Binder design against RluA

The target was the bacterial dual-specificity RNA pseudouridine synthase RluA.

Target sequence: MSLQAYNTEHVPLEILYADQDIVIVNKPYGLLSVPGVDERLQDSVVTRVAKDYEFVEAVHRLDMATSGIIVLAVSKLADSELKKQFRERETSKAYYAIVRGIVERDHQFIEQPLGCDWPLRPRQRVDYSATGKYALTECTVLERNLDNNTTLVKLTPHTGRSHQLRVHMQSLGHAILGDKFYDVEFKANPYFRLCLHAGHLGFYHPRTKEYMEFSAEPNFTLDYQIPEFVENPEN

Starting binder: MEIIKEFFKDLVEFLEKHGISEKIITIILYYVDEFFENMDEDDVKKFKNFTDDLFRDMMKNFFGIYIPSEEDQ

In silico complex, binder last:
Amino acid sequence: MSLQAYNTEHVPLEILYADQDIVIVNKPYGLLSVPGVDERLQDSVVTRVAKDYEFVEAVHRLDMATSGIIVLAVSKLADSELKKQFRERETSKAYYAIVRGIVERDHQFIEQPLGCDWPLRPRQRVDYSATGKYALTECTVLERNLDNNTTLVKLTPHTGRSHQLRVHMQSLGHAILGDKFYDVEFKANPYFRLCLHAGHLGFYHPRTKEYMEFSAEPNFTLDYQIPEFVENPEN
Amino acid sequence: MEIIKEFFKDLVEFLEKHGISEKIITIILYYVDEFFENMDEDDVKKFKNFTDDLFRDMMKNFFGIYIPSEEDQ
Repeated sequence: MSLQAYNTEHVPLEILYADQDIVIVNKPYGLLSVPGVDERLQDSVVTRVAKDYEFVEAVHRLDMATSGIIVLAVSKLADSELKKQFRERETSKAYYAIVRGIVERDHQFIEQPLGCDWPLRPRQRVDYSATGKYALTECTVLERNLDNNTTLVKLTPHTGRSHQLRVHMQSLGHAILGDKFYDVEFKANPYFRLCLHAGHLGFYHPRTKEYMEFSAEPNFTLDYQIPEFVENPEN
Repeated sequence: MEIIKEFFKDLVEFLEKHGISEKIITIILYYVDEFFENMDEDDVKKFKNFTDDLFRDMMKNFFGIYIPSEEDQ
């Protein structure tokens, strides 16, 4: 793996919404969701938001390389209630990804259990042994691009295992473009970012109980139009 | 959490002992931290008591960084 630094230290956070209970952020790729355990790993969505709030907790996380919508609790009520919603799968999530190759099935579920690639590789893998953990990903093809041999997919995770979407797509033979961990073609045909984006998040407001939805368009720098983000649809 | 803290402490000590620059150490730590994202406690336990040989293998196989052992000297 070639060592590359993400230079996010001067990238400002895009705040999509804020109130007394929650903050919604469009996380850039390369920024941690929460601070790491080492003193060198403190810059994150949580620590940046904490500059303006006395209480901040992550109730879910995006991988460092993944961009998109993350909700933070800025009250204890929000922390408790949102963690419950994520744990009980009361949230609505959609990811957008560009994957290598042409995905043949328009819609499918990937129900392969996952586990750690112990002891020598810091990777996740498909694991059918007794130590494998249940994982379920729903994949819908949005557009196939025969010219560059890629597919745009909408991914809905029904579980939250480490690197789940990345490993499940790699297991189909369609690794996410730019995945330094799981893309076997990365060395020969690299890409500047992981093409995975948390583009939609729906949940119930922890205090008012109103259903809220947030969307953020990915920027993969490839010519794909995601129907949800088209401003002027053709007549 | 304690296992992850000890792993990072041991990894940093290993890298510093072998002369890896602070800049490269920081980059390595970012990628290693990403690996632990959303990992459950059962999987985290697999990282208890990592040896120097295991760190050396991880650096070589994942990062392309070759740290010779005493046997290679």

All structures and binding outcomes here are computed predictions, with no measured affinities behind them.

1. The first round combined D33N and N38G. The binder's Asp33, in helix 2, had packed against target Leu41, and its loop residue Asn38 against target Ser162. This variant was predicted to bind far more tightly than the starting design and became the running best. Asn33 kept its contact, Gly38 only grazed the target, and binder Phe7 and Met58 reached target Trp118. Removing a charge beside leucine or freeing the loop may have helped.

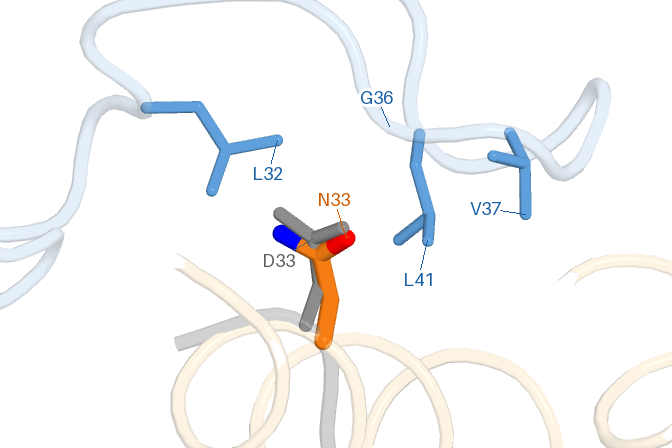
D33N near target Leu32, Val37 and Leu41, with the old side chain gray, the new one orange and target residues blue. Here and below, any dashes link polar atoms that lie close in one sampled model; the description keeps to bonds found in a majority of the models.

2. Y31E and E34L altered helix 2. Tyr31 had packed on target Met1, Met64 and Phe181 and hydrogen-bonded to Lys180, while Glu34 had formed a salt bridge with target Arg166. The binder bearing both was predicted to engage the target far less tightly than the running best. Glu31 paired with Lys180 but lost the ring's packing, and Leu34 lost the bridge. Either loss could have been costly.

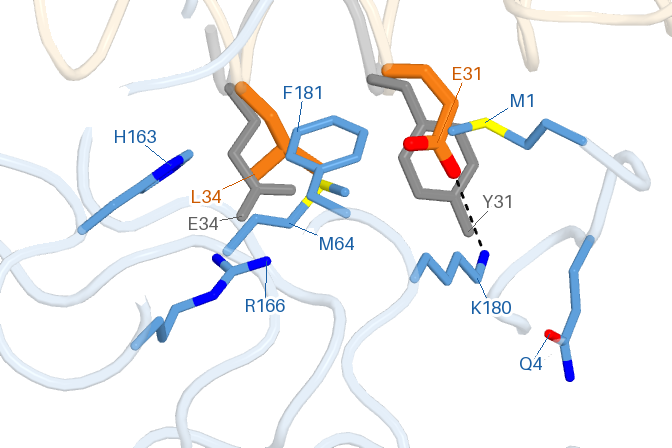
Y31E and E34L with target Met64, Arg166, Lys180 and Phe181.

3. M1W replaced the binder's first residue, which touched target Val37, and E34Y replaced the partner of target Arg166. The predicted effect was weaker binding. Trp1 kept Val37, while Tyr34 packed broadly and hydrogen-bonded to Arg166. A neutral hydrogen bond may have been a poor substitute for a charge pair.

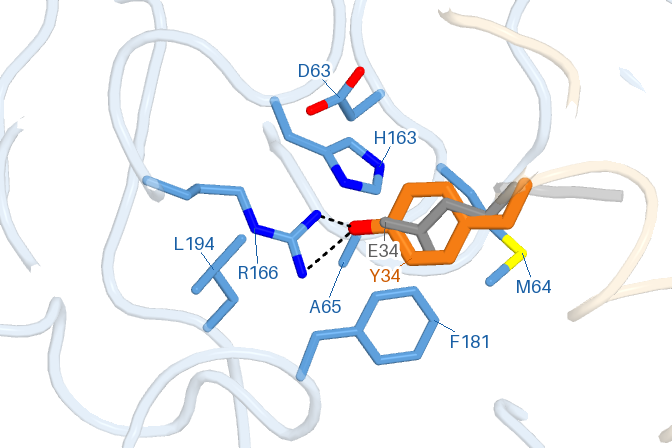
E34Y with target Asp63, Met64, Arg166 and Phe181.

4. D40E lengthened a loop acid paired with target Lys133, and F62L replaced a helix 4 ring lying on target Arg121 and Pro122. This form was predicted to grip about as tightly as the running best, which stayed in place. Glu40 added a bridge to target Arg161, and Leu62 packed on target Pro122, Arg123 and Phe181. Both changes conserved the chemistry, perhaps explaining the tolerance.

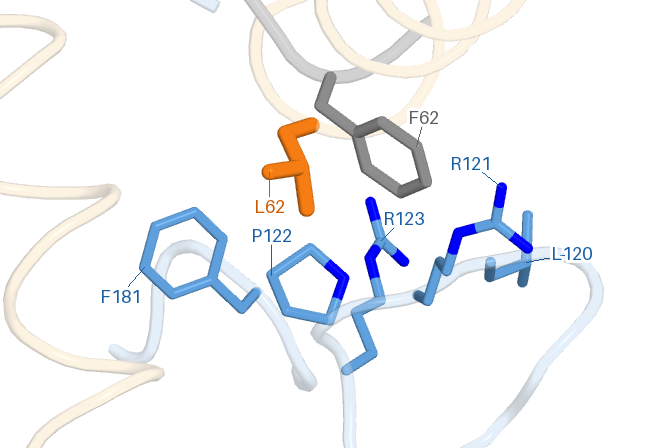
F62L with target Arg121, Pro122, Arg123 and Phe181.

5. K5W changed a helix 1 residue grazing target Val37, and E22W a helix 2 acid bridged to target Arg40. In the model, the pair seemed very unfavorable to binding. The tryptophans packed on those same partners, but Arg40 lost its bridges to both position 22 and binder Glu16. It probably needed acidic neighbors.

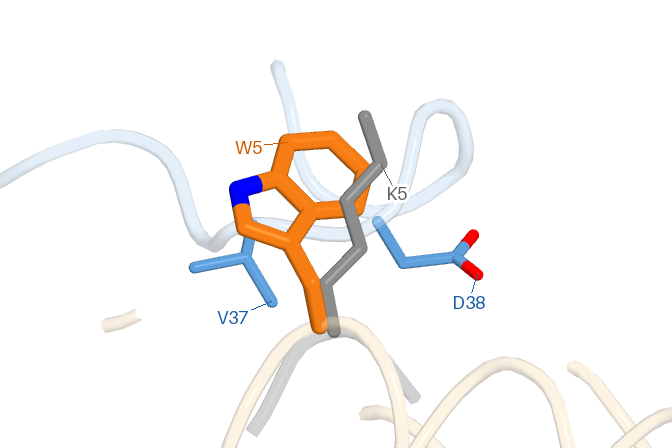
K5W beside target Val37 and Asp38.

6. L54Q and F62M lay in helix 4, where Leu54 had brushed target Trp118 and Phe62 had rested on target Arg121 and Pro122. The variant was predicted to bind about as tightly as the running best and was not kept. Gln54 remained peripheral, and Met62 packed on target Pro122 and Phe181, apparently an adequate hydrophobic replacement.

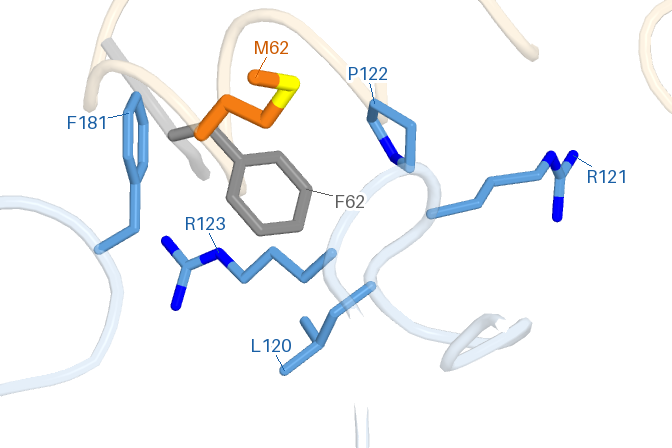
F62M with target Arg121, Pro122 and Phe181.

7. Y30Q was paired with L54Q. Tyr30, in helix 2, had covered target Leu32, Leu41 and Met64, while Leu54 had scarcely reached target Trp118. This binder was predicted to engage less tightly than the running best. Gln30 retained only Met64. Since L54Q had been tolerated in round 6, lost coverage of the leucines was the likelier cause.

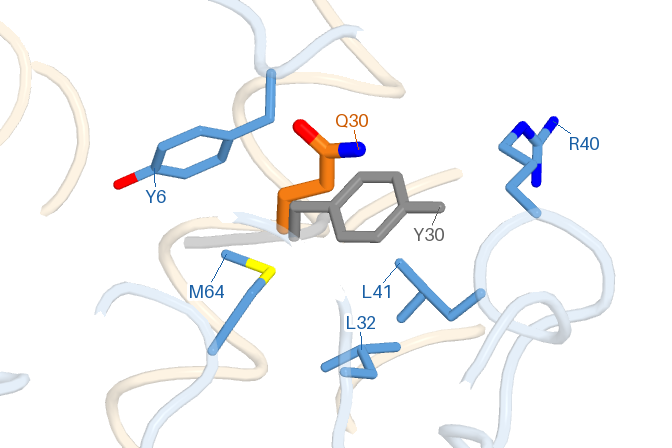
Y30Q with target Leu32, Leu41 and Met64.

8. N33M and E34N replaced neighbors that had touched target Leu41 and bridged to target Arg166, respectively. The computed effect was much weaker binding. Met33 extended to target Leu32 and Gly36, while Asn34 touched only target Met64. Losing the charge pair again offered an explanation, though added bulk at position 33 may also have hurt.

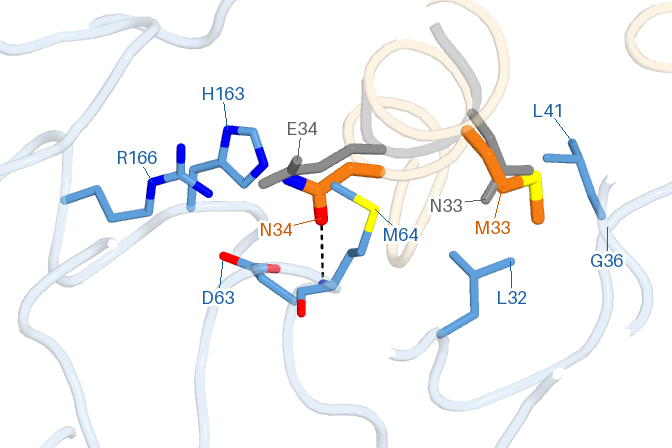
N33M and E34N with target Leu32, Leu41, Met64 and Arg166.

9. E22Y replaced an acid paired with target Arg40, and N33Y a small residue against target Leu41. This form was predicted to grip far less tightly. Tyr22 packed on Arg40 without a bridge, while Tyr33 hydrogen-bonded to the backbone of target Val34 and Pro35. Those bonds apparently could not offset the lost charge, or the larger ring itself fitted poorly.

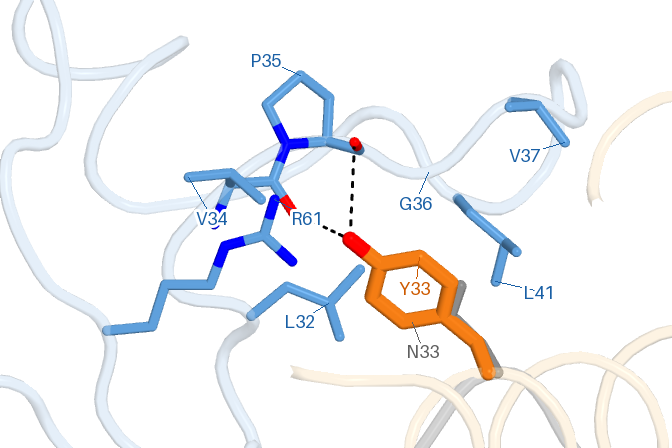
N33Y with target Val34, Pro35 and Leu41.

10. M58F and N61A changed helix 4. Met58 had packed on target Trp118 and Pro122, while Asn61 had no stable target contact. The pair seemed favorable to predicted binding and was carried into the new running best. Phe58 kept both partners, Ala61 lightly touched the same patch, and binder Asp42 gained a bridge to target Lys133. A rigid aromatic ring and a small, helix-favoring alanine plausibly suited this nonpolar surface, though neither was tested alone.

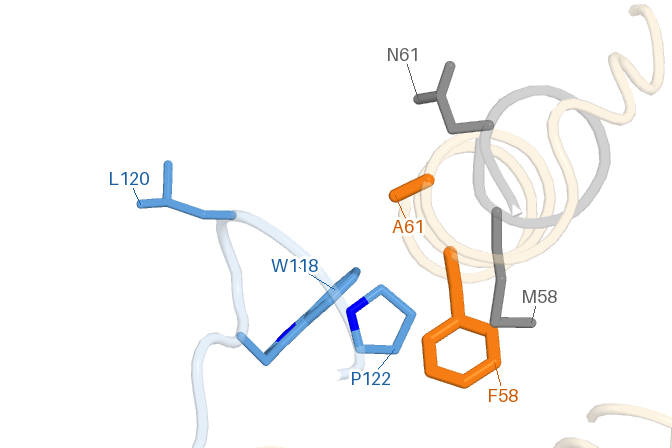
M58F and N61A with target Trp118, Leu120 and Pro122.

11. D42E lengthened the helix 3 acid paired with target Lys133. F62L replaced a ring now touching target Met1, Pro122, Arg123 and Phe181. The variant was predicted to bind less tightly than the running best. Glu42 lost steady contact, and Leu62 kept only Pro122 and Phe181. Leucine had been tolerated earlier, so the lost bridge was suspect, although the surrounding binder had changed.

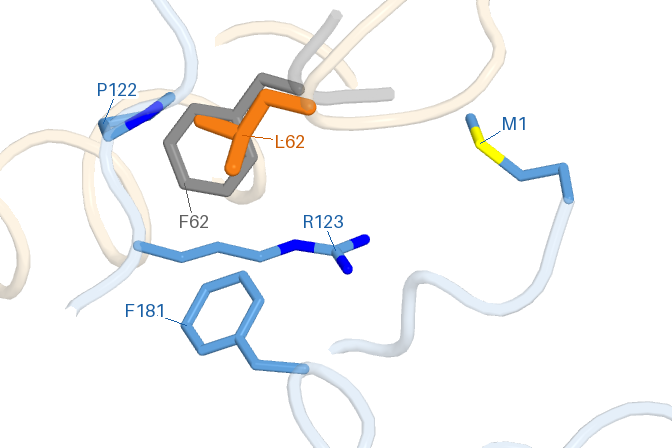
F62L with target Met1, Pro122, Arg123 and Phe181.

12. F35Y and F62Y added hydroxyls to rings that both packed on target Pro122 and Arg123. Phe35, in helix 2, also touched target Cys116. The binder bearing them was predicted to engage far less tightly. Tyr35 lost Cys116, and Tyr62 lost target Met1 and Arg123. The hydroxyls may have crowded the site or been buried without partners.

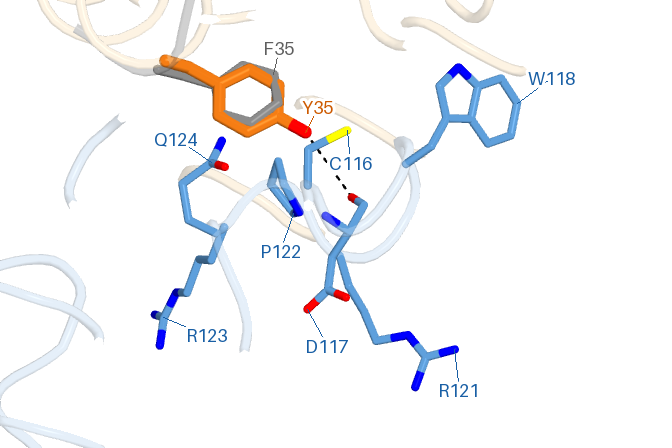
F35Y with target Cys116, Pro122 and Arg123.

13. L29D replaced a helix 2 leucine against target Asp38 and Leu41, and D42Y removed an acid bridged to target Lys133. The predicted effect was much weaker binding. The model could not place this binder reliably, so its contacts were unknown. Repulsion from Asp38 and loss of the bridge were both plausible causes.

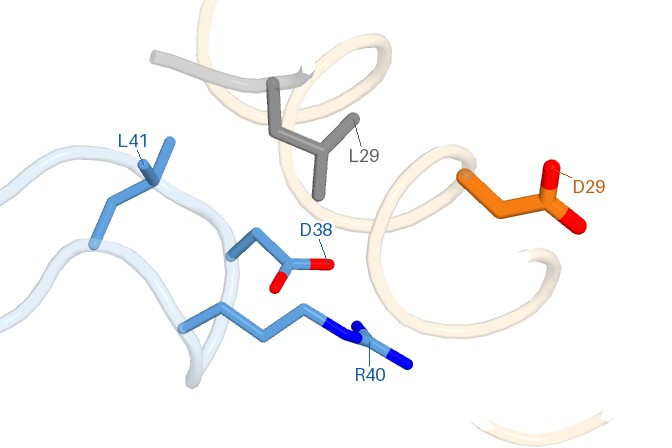
L29D, overlaid on the earlier design's pose, with target Asp38, Arg40 and Leu41.

14. F35E replaced the ring against target Cys116, Pro122 and Arg123, and I65M changed a loop residue grazing target Leu3. This form was predicted to grip less tightly. Met65 stayed marginal, while Glu35 lost Cys116 and made no salt bridge with Arg123. The site probably preferred a nonpolar side chain.

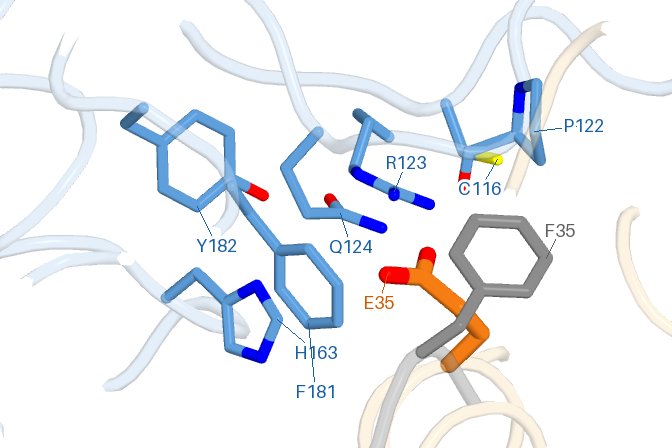
F35E with target Cys116, Pro122 and Arg123.

15. E37R and M39T altered the loop after helix 2. Glu37 had hydrogen-bonded to target Met64's backbone despite lying near target Asp63, and Met39 had brushed target Cys116, Gln124 and Ser162. The pair seemed strongly unfavorable to predicted binding. Arg37 lost that bond and lay against target Arg61, Thr39 lost contact, and binder Asp42 lost its bridge. Repulsion between the arginines may have unsettled the loop.

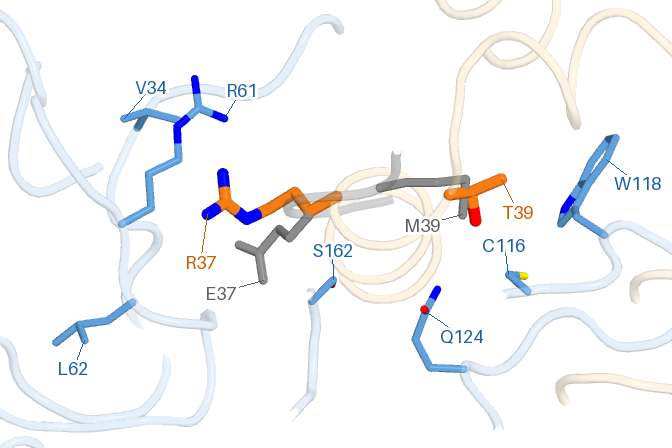
E37R and M39T with target Arg61, Cys116, Gln124 and Ser162.

16. N33Y was combined with F63I. Asn33 had touched target Leu41, while Phe63, in helix 4, had packed on target Met1 and Leu3 and shared a backbone hydrogen bond with Met1. The variant was predicted to bind far less tightly than the running best. Tyr33 added target Leu32 and Gly36, but Ile63 kept only Leu3. Bulk at position 33 or a looser hold on the target's N-terminus could have been responsible.

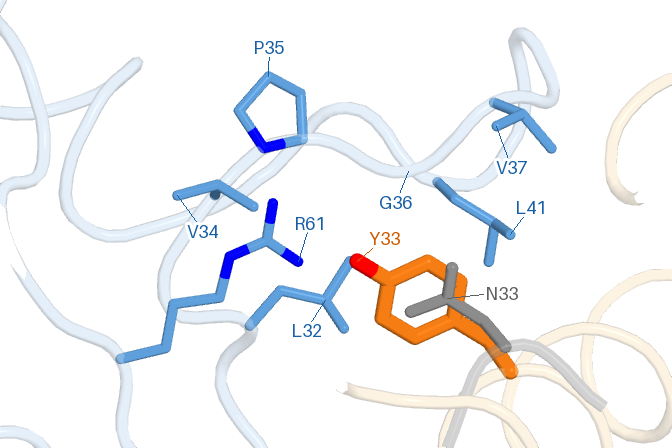
N33Y with target Leu32, Gly36 and Leu41.

17. E34D shortened the acid paired with target Arg166, and F62M replaced the ring against target Met1, Pro122, Arg123 and Phe181. This binder was predicted to engage about as tightly as the running best and did not replace it. Asp34 preserved the bridge, and Met62 kept packing on Pro122 and Phe181. Charge seemed to matter more than length at position 34.

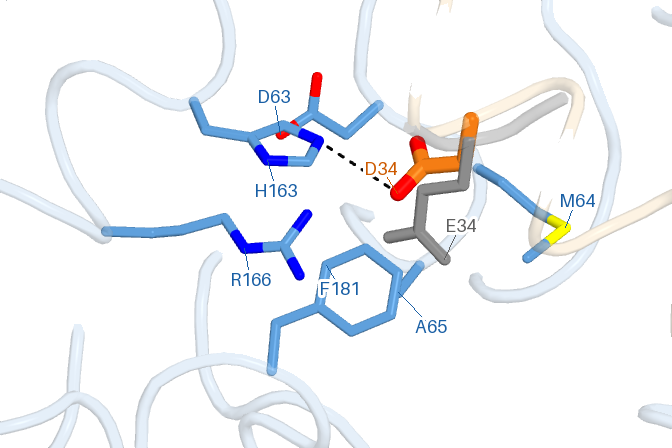
E34D with target Asp63, His163 and Arg166.

The best design overall came from round 10 and carried D33N, N38G, M58F and N61A. It was predicted to bind far more tightly than the start, with a confidently modelled interface.

Final binder: MEIIKEFFKDLVEFLEKHGISEKIITIILYYVNEFFEGMDEDDVKKFKNFTDDLFRDFMKAFFGIYIPSEEDQ

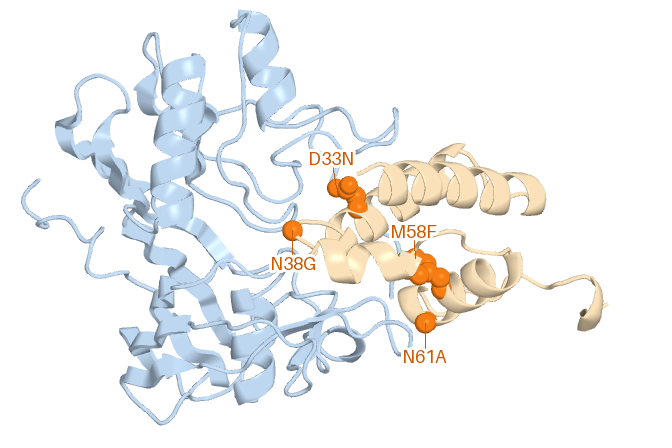
The final complex, with the target pale blue, the binder pale orange and side chains that differ from the start as orange spheres.

Because changes came in pairs, each positional preference is an inference. The predictions favored an interface carried largely by helix 2, with binder Leu29 and Tyr30 on target Leu41, Tyr31 between the target's N-terminus and Lys180, and Phe35 on target Cys116, Pro122 and Arg123. In helix 4, they favored Phe58 with Ala61 by target Trp118 and Pro122, phenylalanine or methionine at position 62, and Phe63 on target Met1 and Leu3.

They also favored binder acids facing target bases: Glu22 at Arg40, glutamate or aspartate at position 34 by Arg166, and Asp42 at Lys133. Small, neutral Asn33 with Gly38, and an acid at position 37, suited the modelled site. The things to avoid were trading those acids for neutral or basic residues, enlarging position 33, and adding polar groups at the main hydrophobic contacts. Extra contacts alone did not ensure tighter predicted binding.